# Minibinder design against the Papilio polytes chemosensory protein

Target, chemosensory protein from Papilio polytes: MKCILLLPILMAVVAAETYSTENDNLDIEAVVRDLPTLISFLDCFNDKKPCDEVQADFKNDMPEAFENACAKCTAAQKHIFKRFLEECEKKAPEDLKALKKKYDPDSKHYAKLVAAISKS

Starting minibinder: QPPLLLPEFTPEEKYARRVRRMARQAQRKAERNPELRFLARIYQTITQIIKTIFGNEELELKFNKEFIKLVQ

Computed backbone of the complex, before any changes:
């Protein structure tokens, strides 16, 4: 028996699940600085236009992330989400309103989500 | 306007990402079913090990495809 593998396996079992980290290196500042790029993400999330692969990956986790206040988000994902929402409020408030209606229709989760990601 | 930050993916990379997204959806579905919940946790643990310890995306893809079929 190769005992060297037992510790990494045990650590994987006890580690809190997070969303896939494939996109944690996304340059969120470049996204939010460019209004057409920011709108492209919003159009994907709001089902107005097809998603590219990075956008689809984020969209796939958004319903759960709204409901659980990003409990499974990595620190990078919380920072990406915080910056995204902050800049949407400033630059695309009507698209943000549509996003909140789609992902938080009862208005029960958004404030908790924002509080949970605000220190990121 | 083209997204300057969004990489171009090969068809194989797009397929693997799509399968991963489908497997995540299947995971959420299985966790809501008490009969499938433990199996879902086992598959999640195995795929995490494959990804983090072995770094084997092809094997991760195969496990994800099998899990999707199982939850169907």
């Amino acid at each position: 028996m190769k005992c060297i593998l037992l510790l990494p396996i045990l650590m994987a079992v006890v580690a809190a699940e997070t969303y896939s980290t494939e996109n944690d290196n996304l340059d969120i500042e470049a996204v939010v600085r460019d209004l057409p790029t920011l709108i492209s993400f919003l159009d994907c999330f709001n089902d107005k236009k097809p998603c590219d692969e990075v956008q689809a990956d984020f969209k796939n986790d958004m319903p759960e992330a709204f409901e659980n206040a990003c409990a499974k988000c990595t620190a990078a994902q919380k920072h990406i989400f915080k910056r995204f929402l902050e800049e949407c409020e400033k630059k695309a408030p009507e698209d943000l309103k549509a996003l909140k209606k789609k992902y938080d229709p009862d208005s029960k989760h958004y404030a908790k989500l924002v509080a949970a990601i605000s220190k990121s | 306007q083209p997204p300057l930050l969004l990489p171009e993916f090969t068809p194989e990379e797009k397929y693997a990402r799509r399968v991963r997204r489908m497997a995540r959806q299947a995971q959420r579905k299985a966790e809501r079913n008490p009969e499938l919940r433990f199996l879902a946790r086992i598959y999640q643990t195995i795929t995490q090990i494959i990804k983090t310890i072995f770094g084997n995306e092809e094997l991760e893809l195969k496990f994800n495809k099998e899990f999707i079929k199982l939850v169907q």

All structures and binding outcomes here were predicted by computation, and none was measured.

Variant 1. F9L+R17E+R21A changed one residue in the binder's N-terminal loop and two in its first helix. Phe9 had packed against target Glu53 and Val54. Arg17 had formed salt bridges with target Glu22 and Asp57 and a hydrogen bond to Asn23, while Arg21 had paired with target Glu53 and Asp57 and lain against Ala56 and Asn60. The variant was predicted to bind far worse than the starting design, and it could not be placed reliably on the target. Removing two positive charges from an acidic patch and adding a negative one was a likely cause, although the three mutations were not separated.

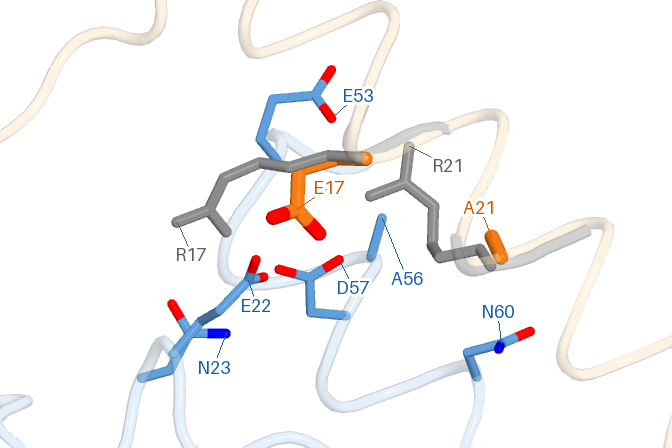
R21A and R17E overlaid on the earlier design's pose near target Glu22, Glu53 and Asp57, with old side chains gray, new ones orange and target residues blue. Here and below, any dashes link polar atoms that lie close in one sampled model; the discussion ignores those that don't recur across predictions.

Variant 2. L6M replaced a leucine in the binder's N-terminal loop that had rested on target Phe41 and Val54. Predicted affinity was about the same, and the starting design was kept. Met6 held on to Val54 but not Phe41, and binder Ile49 lost touch with target Ile9. A flexible hydrophobic side chain seemed an adequate substitute with nothing extra to offer.

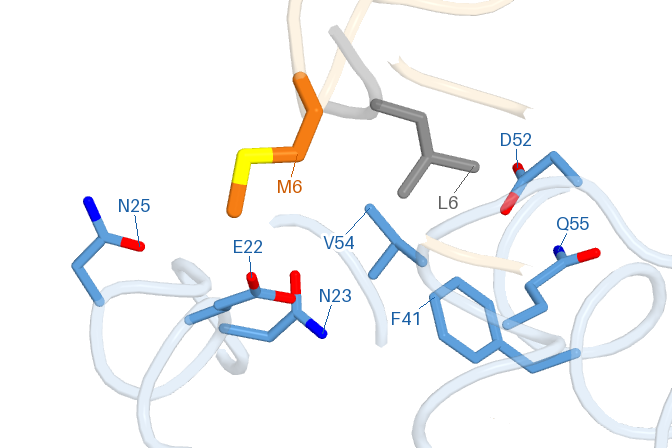
L6M beside target Phe41, Asp52 and Val54.

Variant 3. R41L altered a position in the binder's second helix where the arginine had made no consistent contact with the target. The mutation was predicted to strengthen binding, and this became the best design so far. Leu41 made no lasting contact either, but binder Gln27 gained a hydrogen bond to target Glu17. Any benefit was probably indirect, and the contacts did not fully explain it.

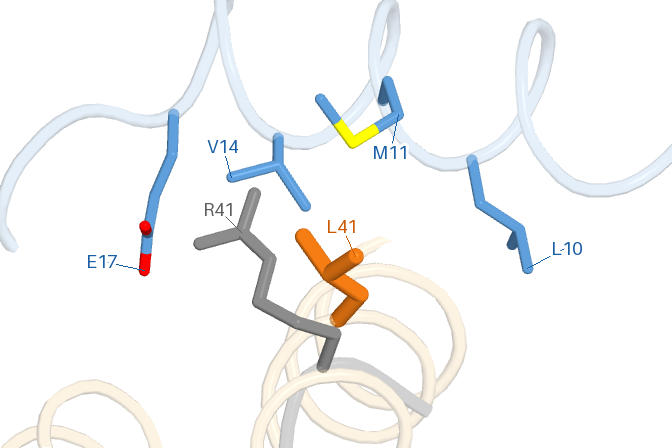
R41L with target Leu10, Met11, Val14 and Glu17.

Variant 4. K14F+R20Q+R32H replaced three basic residues along the binder's first helix. Lys14 had packed against target Glu53, Arg20 had formed a salt bridge with target Glu22, and Arg32 had only grazed target Glu67. The calculation strongly disfavored the combination, which was dropped. No dependable binding pose emerged. Losing so much positive charge opposite an acidic surface may have been responsible, but no single mutation could be blamed.

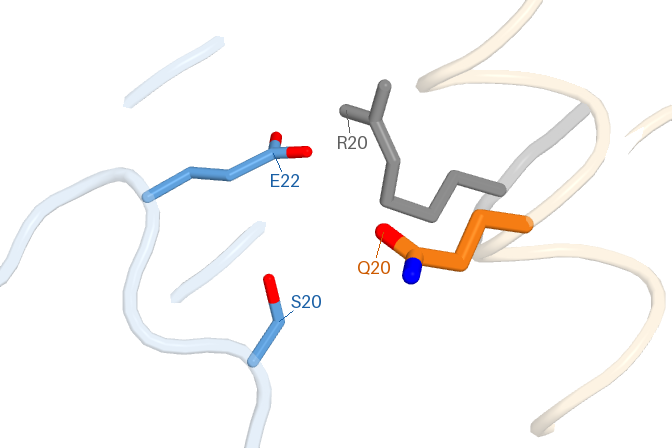
R20Q next to target Ser20 and Glu22.

Variant 5. R17V+R21D+K51E removed the two binder arginines that shared target Asp57 and reached Glu22 and Glu53. It also reversed the charge of Lys51 in the second helix, which had no regular partner on the target. Predicted affinity was far lower than for the best design so far, and the binder's placement became uncertain. Valine could not form the salt bridges of Arg17, and an aspartate at position 21 would probably have been repelled by the carboxylates that Arg21 had engaged.

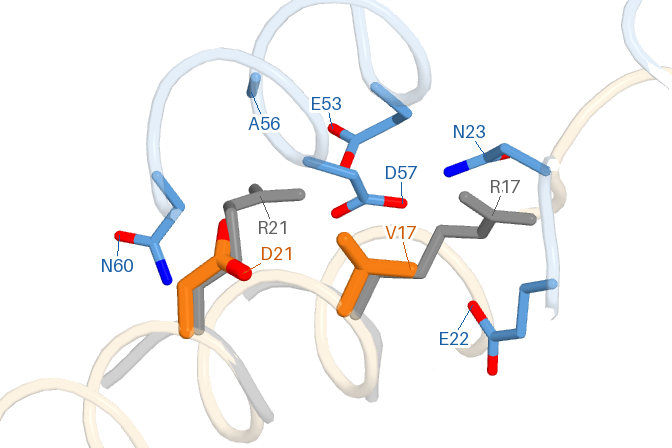
R21D and R17V superimposed on the earlier design's pose, facing target Glu22, Glu53 and Asp57.

Variant 6. R21Q+F38K+T45V combined one mutation in the binder's first helix with two in its second. Arg21 had bridged target Glu53 and Asp57, Thr45 had touched target Val13, and Phe38 had made no stable contact. These changes were predicted to weaken binding greatly and gave no trustworthy pose. Glutamine can donate hydrogen bonds but has no charge to offer two carboxylates. That was a plausible reason, though the other two mutations may have contributed.

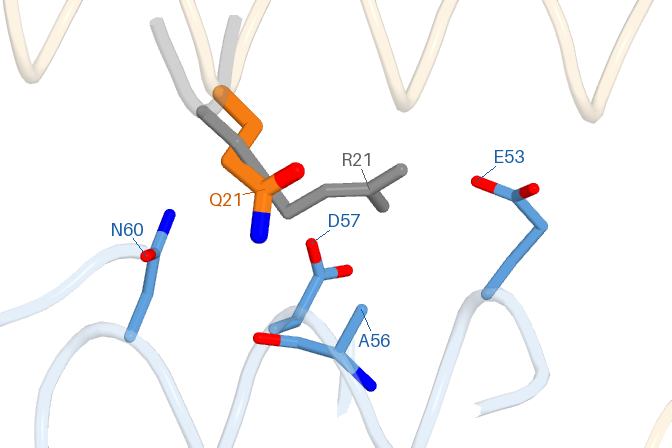
R21Q with target Glu53, Ala56, Asp57 and Asn60.

Variant 7. Q27R lengthened a side chain in the binder's first helix that had been hydrogen-bonded to target Glu17. The variant was predicted to bind worse and was set aside. Arg27 formed a salt bridge with Glu17, but binder Arg24 lost its own bridge to that residue, and binder Leu6 lost contact with target Asp52. The two arginines, about a helical turn apart, may have competed for one partner, so that the new bridge merely displaced an old one.

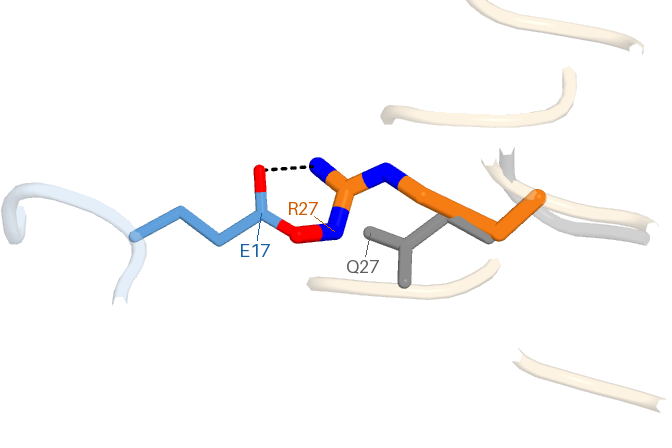
Q27R beside target Glu17.

Variant 8. R17Y+R28N+F38L changed two arginines in the binder's first helix, along with Phe38, which had no steady partner on the target. Arg17 had paired with target Glu22 and Asp57. Arg28 had paired with target Asp61 and Glu64 and hydrogen-bonded to the backbone of Asn60. Predicted affinity fell far below that of the best design so far, and no convincing complex was obtained. Tyrosine and asparagine are polar but neutral, so the loss of two sets of salt bridges was the likeliest explanation.

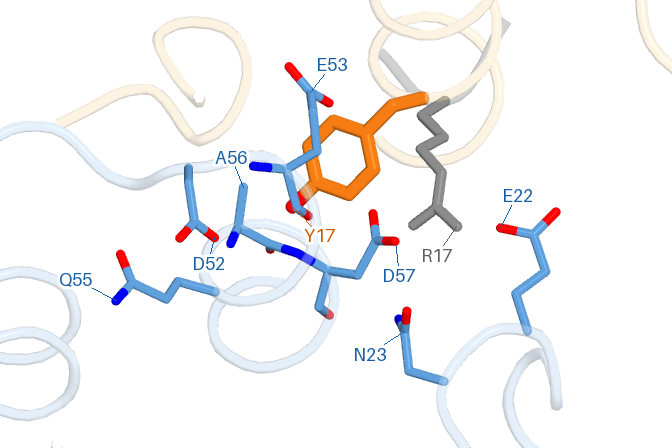
R17Y laid onto the earlier design's pose among target Glu22, Asn23, Glu53 and Asp57.

Variant 9. L5A+R20H+L41A shortened three binder side chains. Leu5 in the N-terminal loop had packed on target Ala30, Val31 and Thr37, Arg20 had paired with target Glu22, and Leu41 had made no lasting contact. Predicted binding was essentially unchanged, so the mutations were not adopted. Neither alanine held a contact and His20 only brushed target Ser20, but binder Leu4 now packed on Val31, perhaps covering for Leu5. The Arg20 bridge appeared dispensable in this setting, and the earlier gain at position 41 may have owed more to removing arginine than to adding leucine.

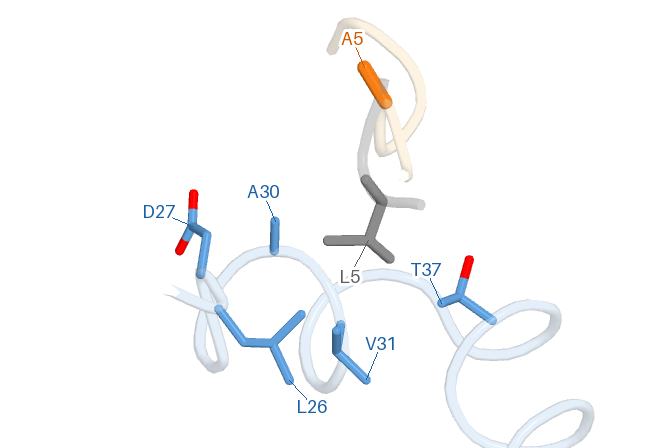
L5A near target Ala30, Val31 and Thr37.

Variant 10. F38G removed an aromatic ring from the binder's second helix that had not consistently touched the target. The calculation neither favored nor disfavored it, and Phe38 stayed. Gly38 made no contact, while other contacts shifted: binder Arg24 gained a salt bridge to target Asp61, for example, and binder Leu5 left target Ala30. The ring seemed to add little to the interface, although glycine generally makes a helix less stable.

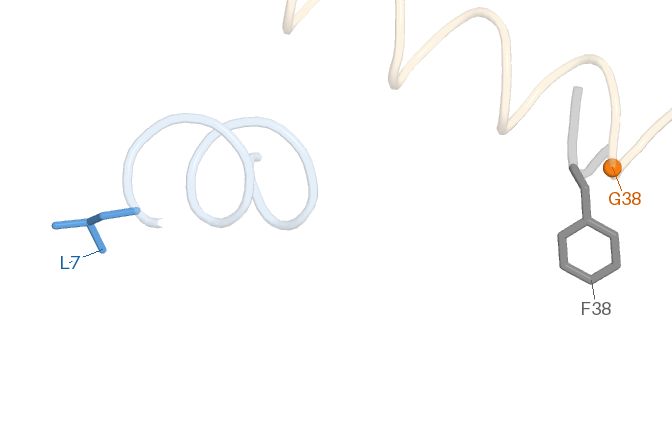
F38G with target Leu7.

Variant 11. R32K exchanged one basic residue for another in the binder's first helix, where Arg32 had made only glancing contact with target Glu67. The variant was predicted to bind about as well as the best design so far and did not replace it. Lys32 found no regular partner, and binder Leu6 lost its contact with target Asp52. Position 32 probably lay too far toward the edge of the interface for the swap to matter.

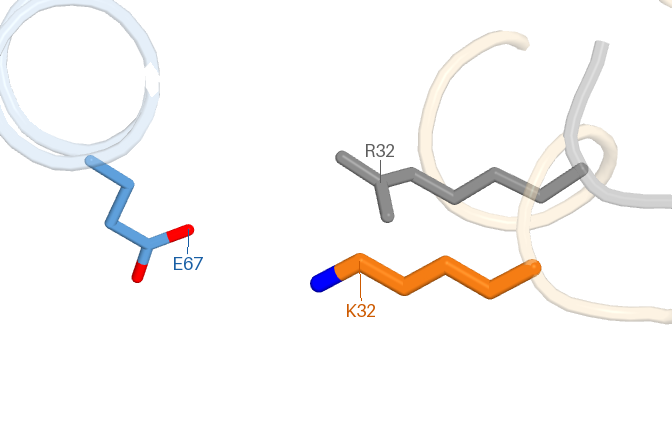
R32K near target Glu67.

Variant 12. R17H changed only binder Arg17, which had bridged target Glu22 and Asp57, hydrogen-bonded to Asn23 and packed on Glu53. The mutation was predicted to diminish binding sharply. His17 still touched Glu53 and made a hydrogen bond to Asp57, but both salt bridges and the bond to Asn23 were gone. Binder Arg28 also lost its bridge to target Glu64. Histidine, shorter and mostly neutral, apparently could not link the target's Glu22 loop to its Asp57 helix. The need for reach and positive charge would also fit the earlier variants with glutamate, valine or tyrosine here.

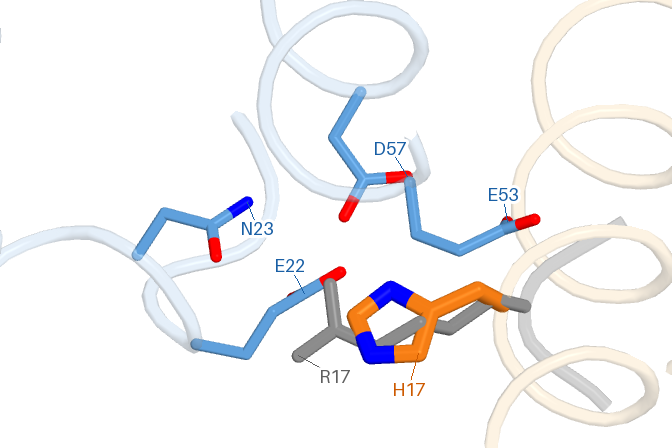
R17H among target Glu22, Asn23, Glu53 and Asp57.

Variant 13. K51Q neutralized a lysine in the binder's second helix that had no persistent contact with the target. Predicted affinity hardly moved, and the mutation was not kept. Gln51 likewise stayed clear of the target. This suggested that positive charge mattered mainly where it met an acidic partner.

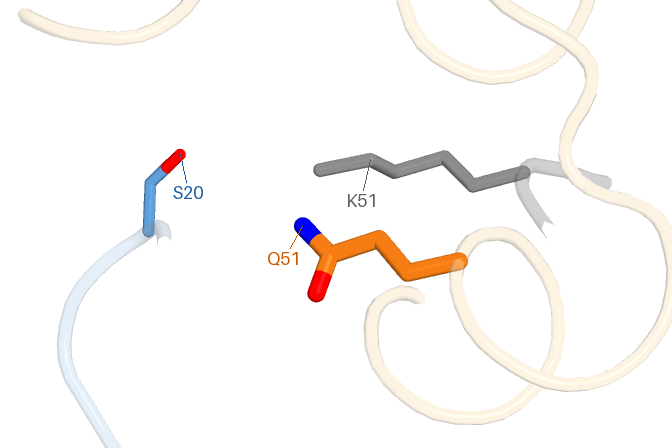
K51Q with target Ser20.

Variant 14. E31L replaced a glutamate in the binder's first helix that had formed a salt bridge with target Lys72 while sitting close to the like charges of target Glu17 and Glu64. No appreciable change in binding was predicted, so Glu31 remained. Leu31 did not settle against the target. Giving up the attraction and relieving the repulsions may have roughly cancelled out.

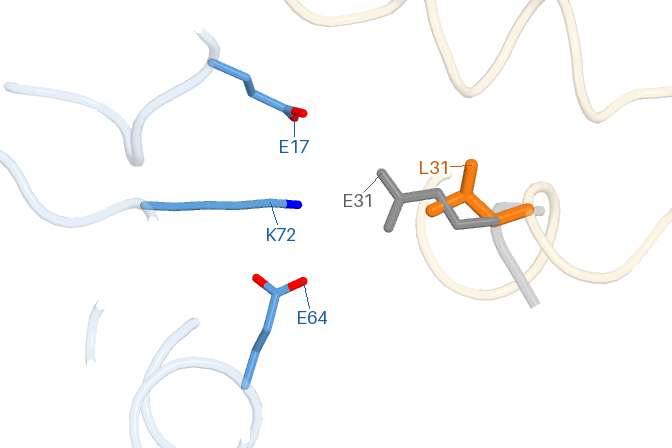
E31L near target Glu17, Glu64 and Lys72.

Variant 15. L6F put an aromatic ring into the binder's N-terminal loop, where Leu6 had been packing on target Asp52 and Val54. The mutation was predicted to boost binding and joined R41L in the best design so far. Phe6 packed against target Leu26, Phe41 and Val54, and binder Arg17 gained packing against target Glu22. The broad, rigid ring probably filled this hydrophobic patch more completely than leucine or methionine had.

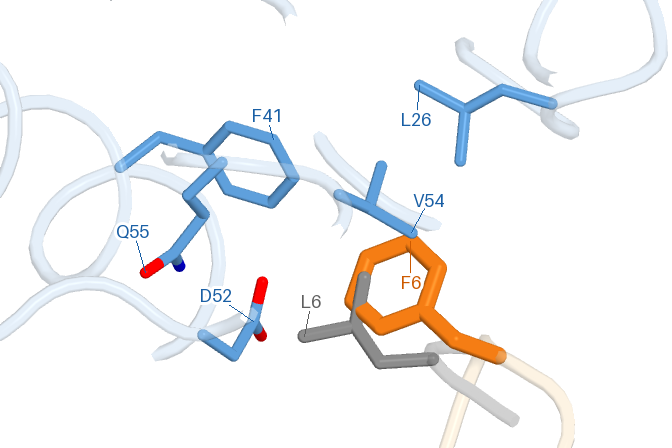
L6F with target Leu26, Phe41 and Val54.

Variant 16. A16R+R24E+Q27R rearranged the charges on the binder's first helix. Ala16 had made no regular contact, and Gln27 had hydrogen-bonded to target Glu17. Arg24 had packed on target Tyr19 and paired with Glu64, close to the like charge of Lys72. Predicted affinity was higher, and all three mutations were carried forward. Arg16 formed a salt bridge with target Glu22, Arg27 took over the bridge to Glu64, and binder Arg20 gained a hydrogen bond to target Ser20. Some like charges still lay close together, with binder Glu13, Glu24 and Arg27 near target Glu22, Glu17 and Lys72, respectively. Q27R had been disfavored alone, so it may have been easier to accommodate once Arg24 was gone, but the gain could be credited only to the set.

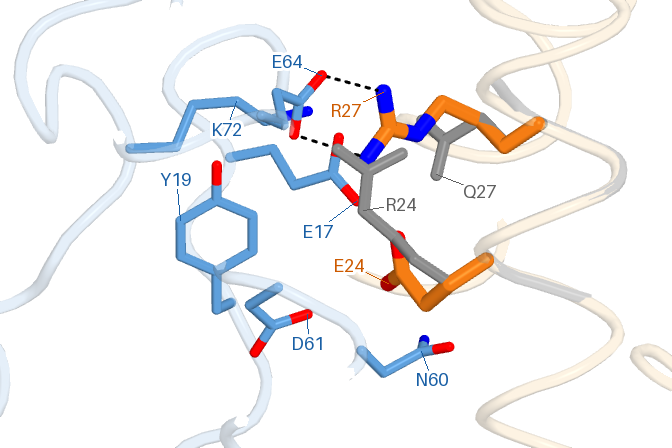
R24E and Q27R near target Glu17, Tyr19, Glu64 and Lys72.

Variant 17. Q44R changed a glutamine in the binder's second helix that had rested against target Glu17. The variant was predicted to bind about equally well, and Gln44 was retained. Arg44 kept that packing and added hydrogen bonds to the backbone of target Val13 and Ala15, while binder Ile53 touched target Pro8. The extra contacts brought no clear benefit, possibly because they lay away from the main acidic patch.

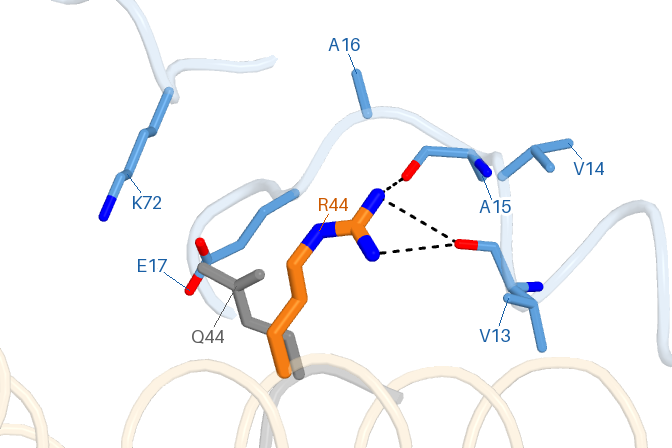
Q44R alongside target Val13, Ala15 and Glu17.

Variant 18. L5N+R21V+Y43N altered the binder's N-terminal loop and its first two helices. Leu5 had packed on target Val31, Arg21 had bridged target Glu53 and Asp57 and contacted Ala56 and Asn60, and Tyr43 had just brushed target Glu17. The combination was strongly disfavored by the calculation and left the binder without a well-defined pose. Loss of the Arg21 salt bridges was the main suspect, as every variant lacking that arginine had fared similarly, though each had carried other mutations too.

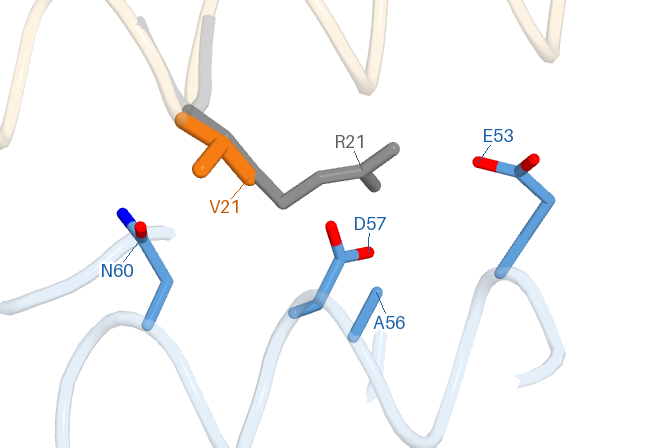
R21V overlaid on the earlier design's pose, opposite target Glu53, Ala56, Asp57 and Asn60.

Variant 19. R28N replaced the binder arginine that had formed salt bridges with target Asp61 and Glu64 and a hydrogen bond to the backbone of Asn60. It was predicted to bind far worse than the best design so far. Asn28 scarcely reached Glu64, and binder Arg21 lost its backbone hydrogen bond to target Asn60. New contacts, including a hydrogen bond from binder Glu24 to Asn60, did not compensate. Asparagine was probably too short and lacked the charge needed to hold this end of the acidic surface.

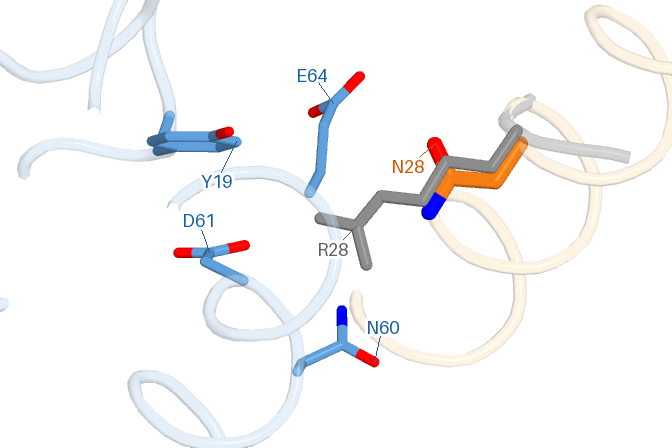
R28N with target Asn60, Asp61 and Glu64.

The best design overall was variant 16, which carried L6F+A16R+R24E+Q27R+R41L and was predicted to bind far better than the starting design, with a confidently modelled interface.

Final sequence: QPPLLFPEFTPEEKYRRRVRRMAEQARRKAERNPELRFLALIYQTITQIIKTIFGNEELELKFNKEFIKLVQ

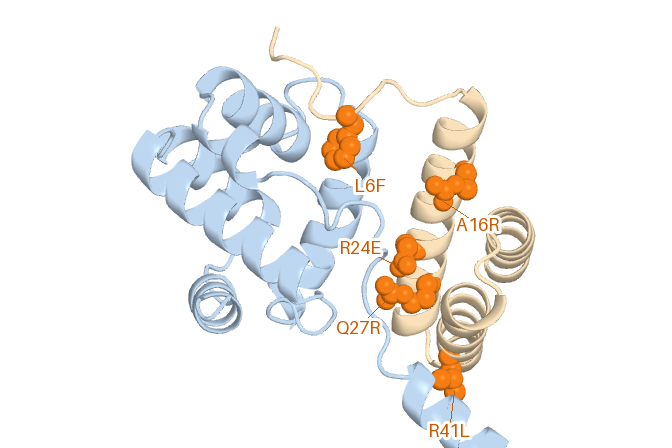
The whole final complex, with the target pale blue, the binder pale orange and side chains that differ from the start shown as orange spheres.

The predictions favored a row of arginines on the binder's first helix, facing the target's acidic surface. Arg17 linked target Glu22 and Asp57, Arg21 linked Glu53 and Asp57, and Arg28 linked Asp61 and Glu64. Single mutations showed that the predictions depended on Arg17 and Arg28, whereas the evidence for Arg21 came only from combinations. Further arginines at positions 16 and 27, reaching target Glu22 and Glu64, were favored as a set with Glu24.

The calculation also favored a large hydrophobic side chain at binder position 6, where phenylalanine against target Leu26 and Val54 was the best of those tried. Binder Phe9 packed on Val54 as well but was never changed alone. Position 41 did better with leucine than with arginine, while the single mutations at positions 31, 32, 38, 44 and 51 made little predicted difference. On these predictions, the things to avoid were shorter, neutral or acidic side chains at binder positions 17, 21 and 28, and adding Arg27 while Arg24 was still in place.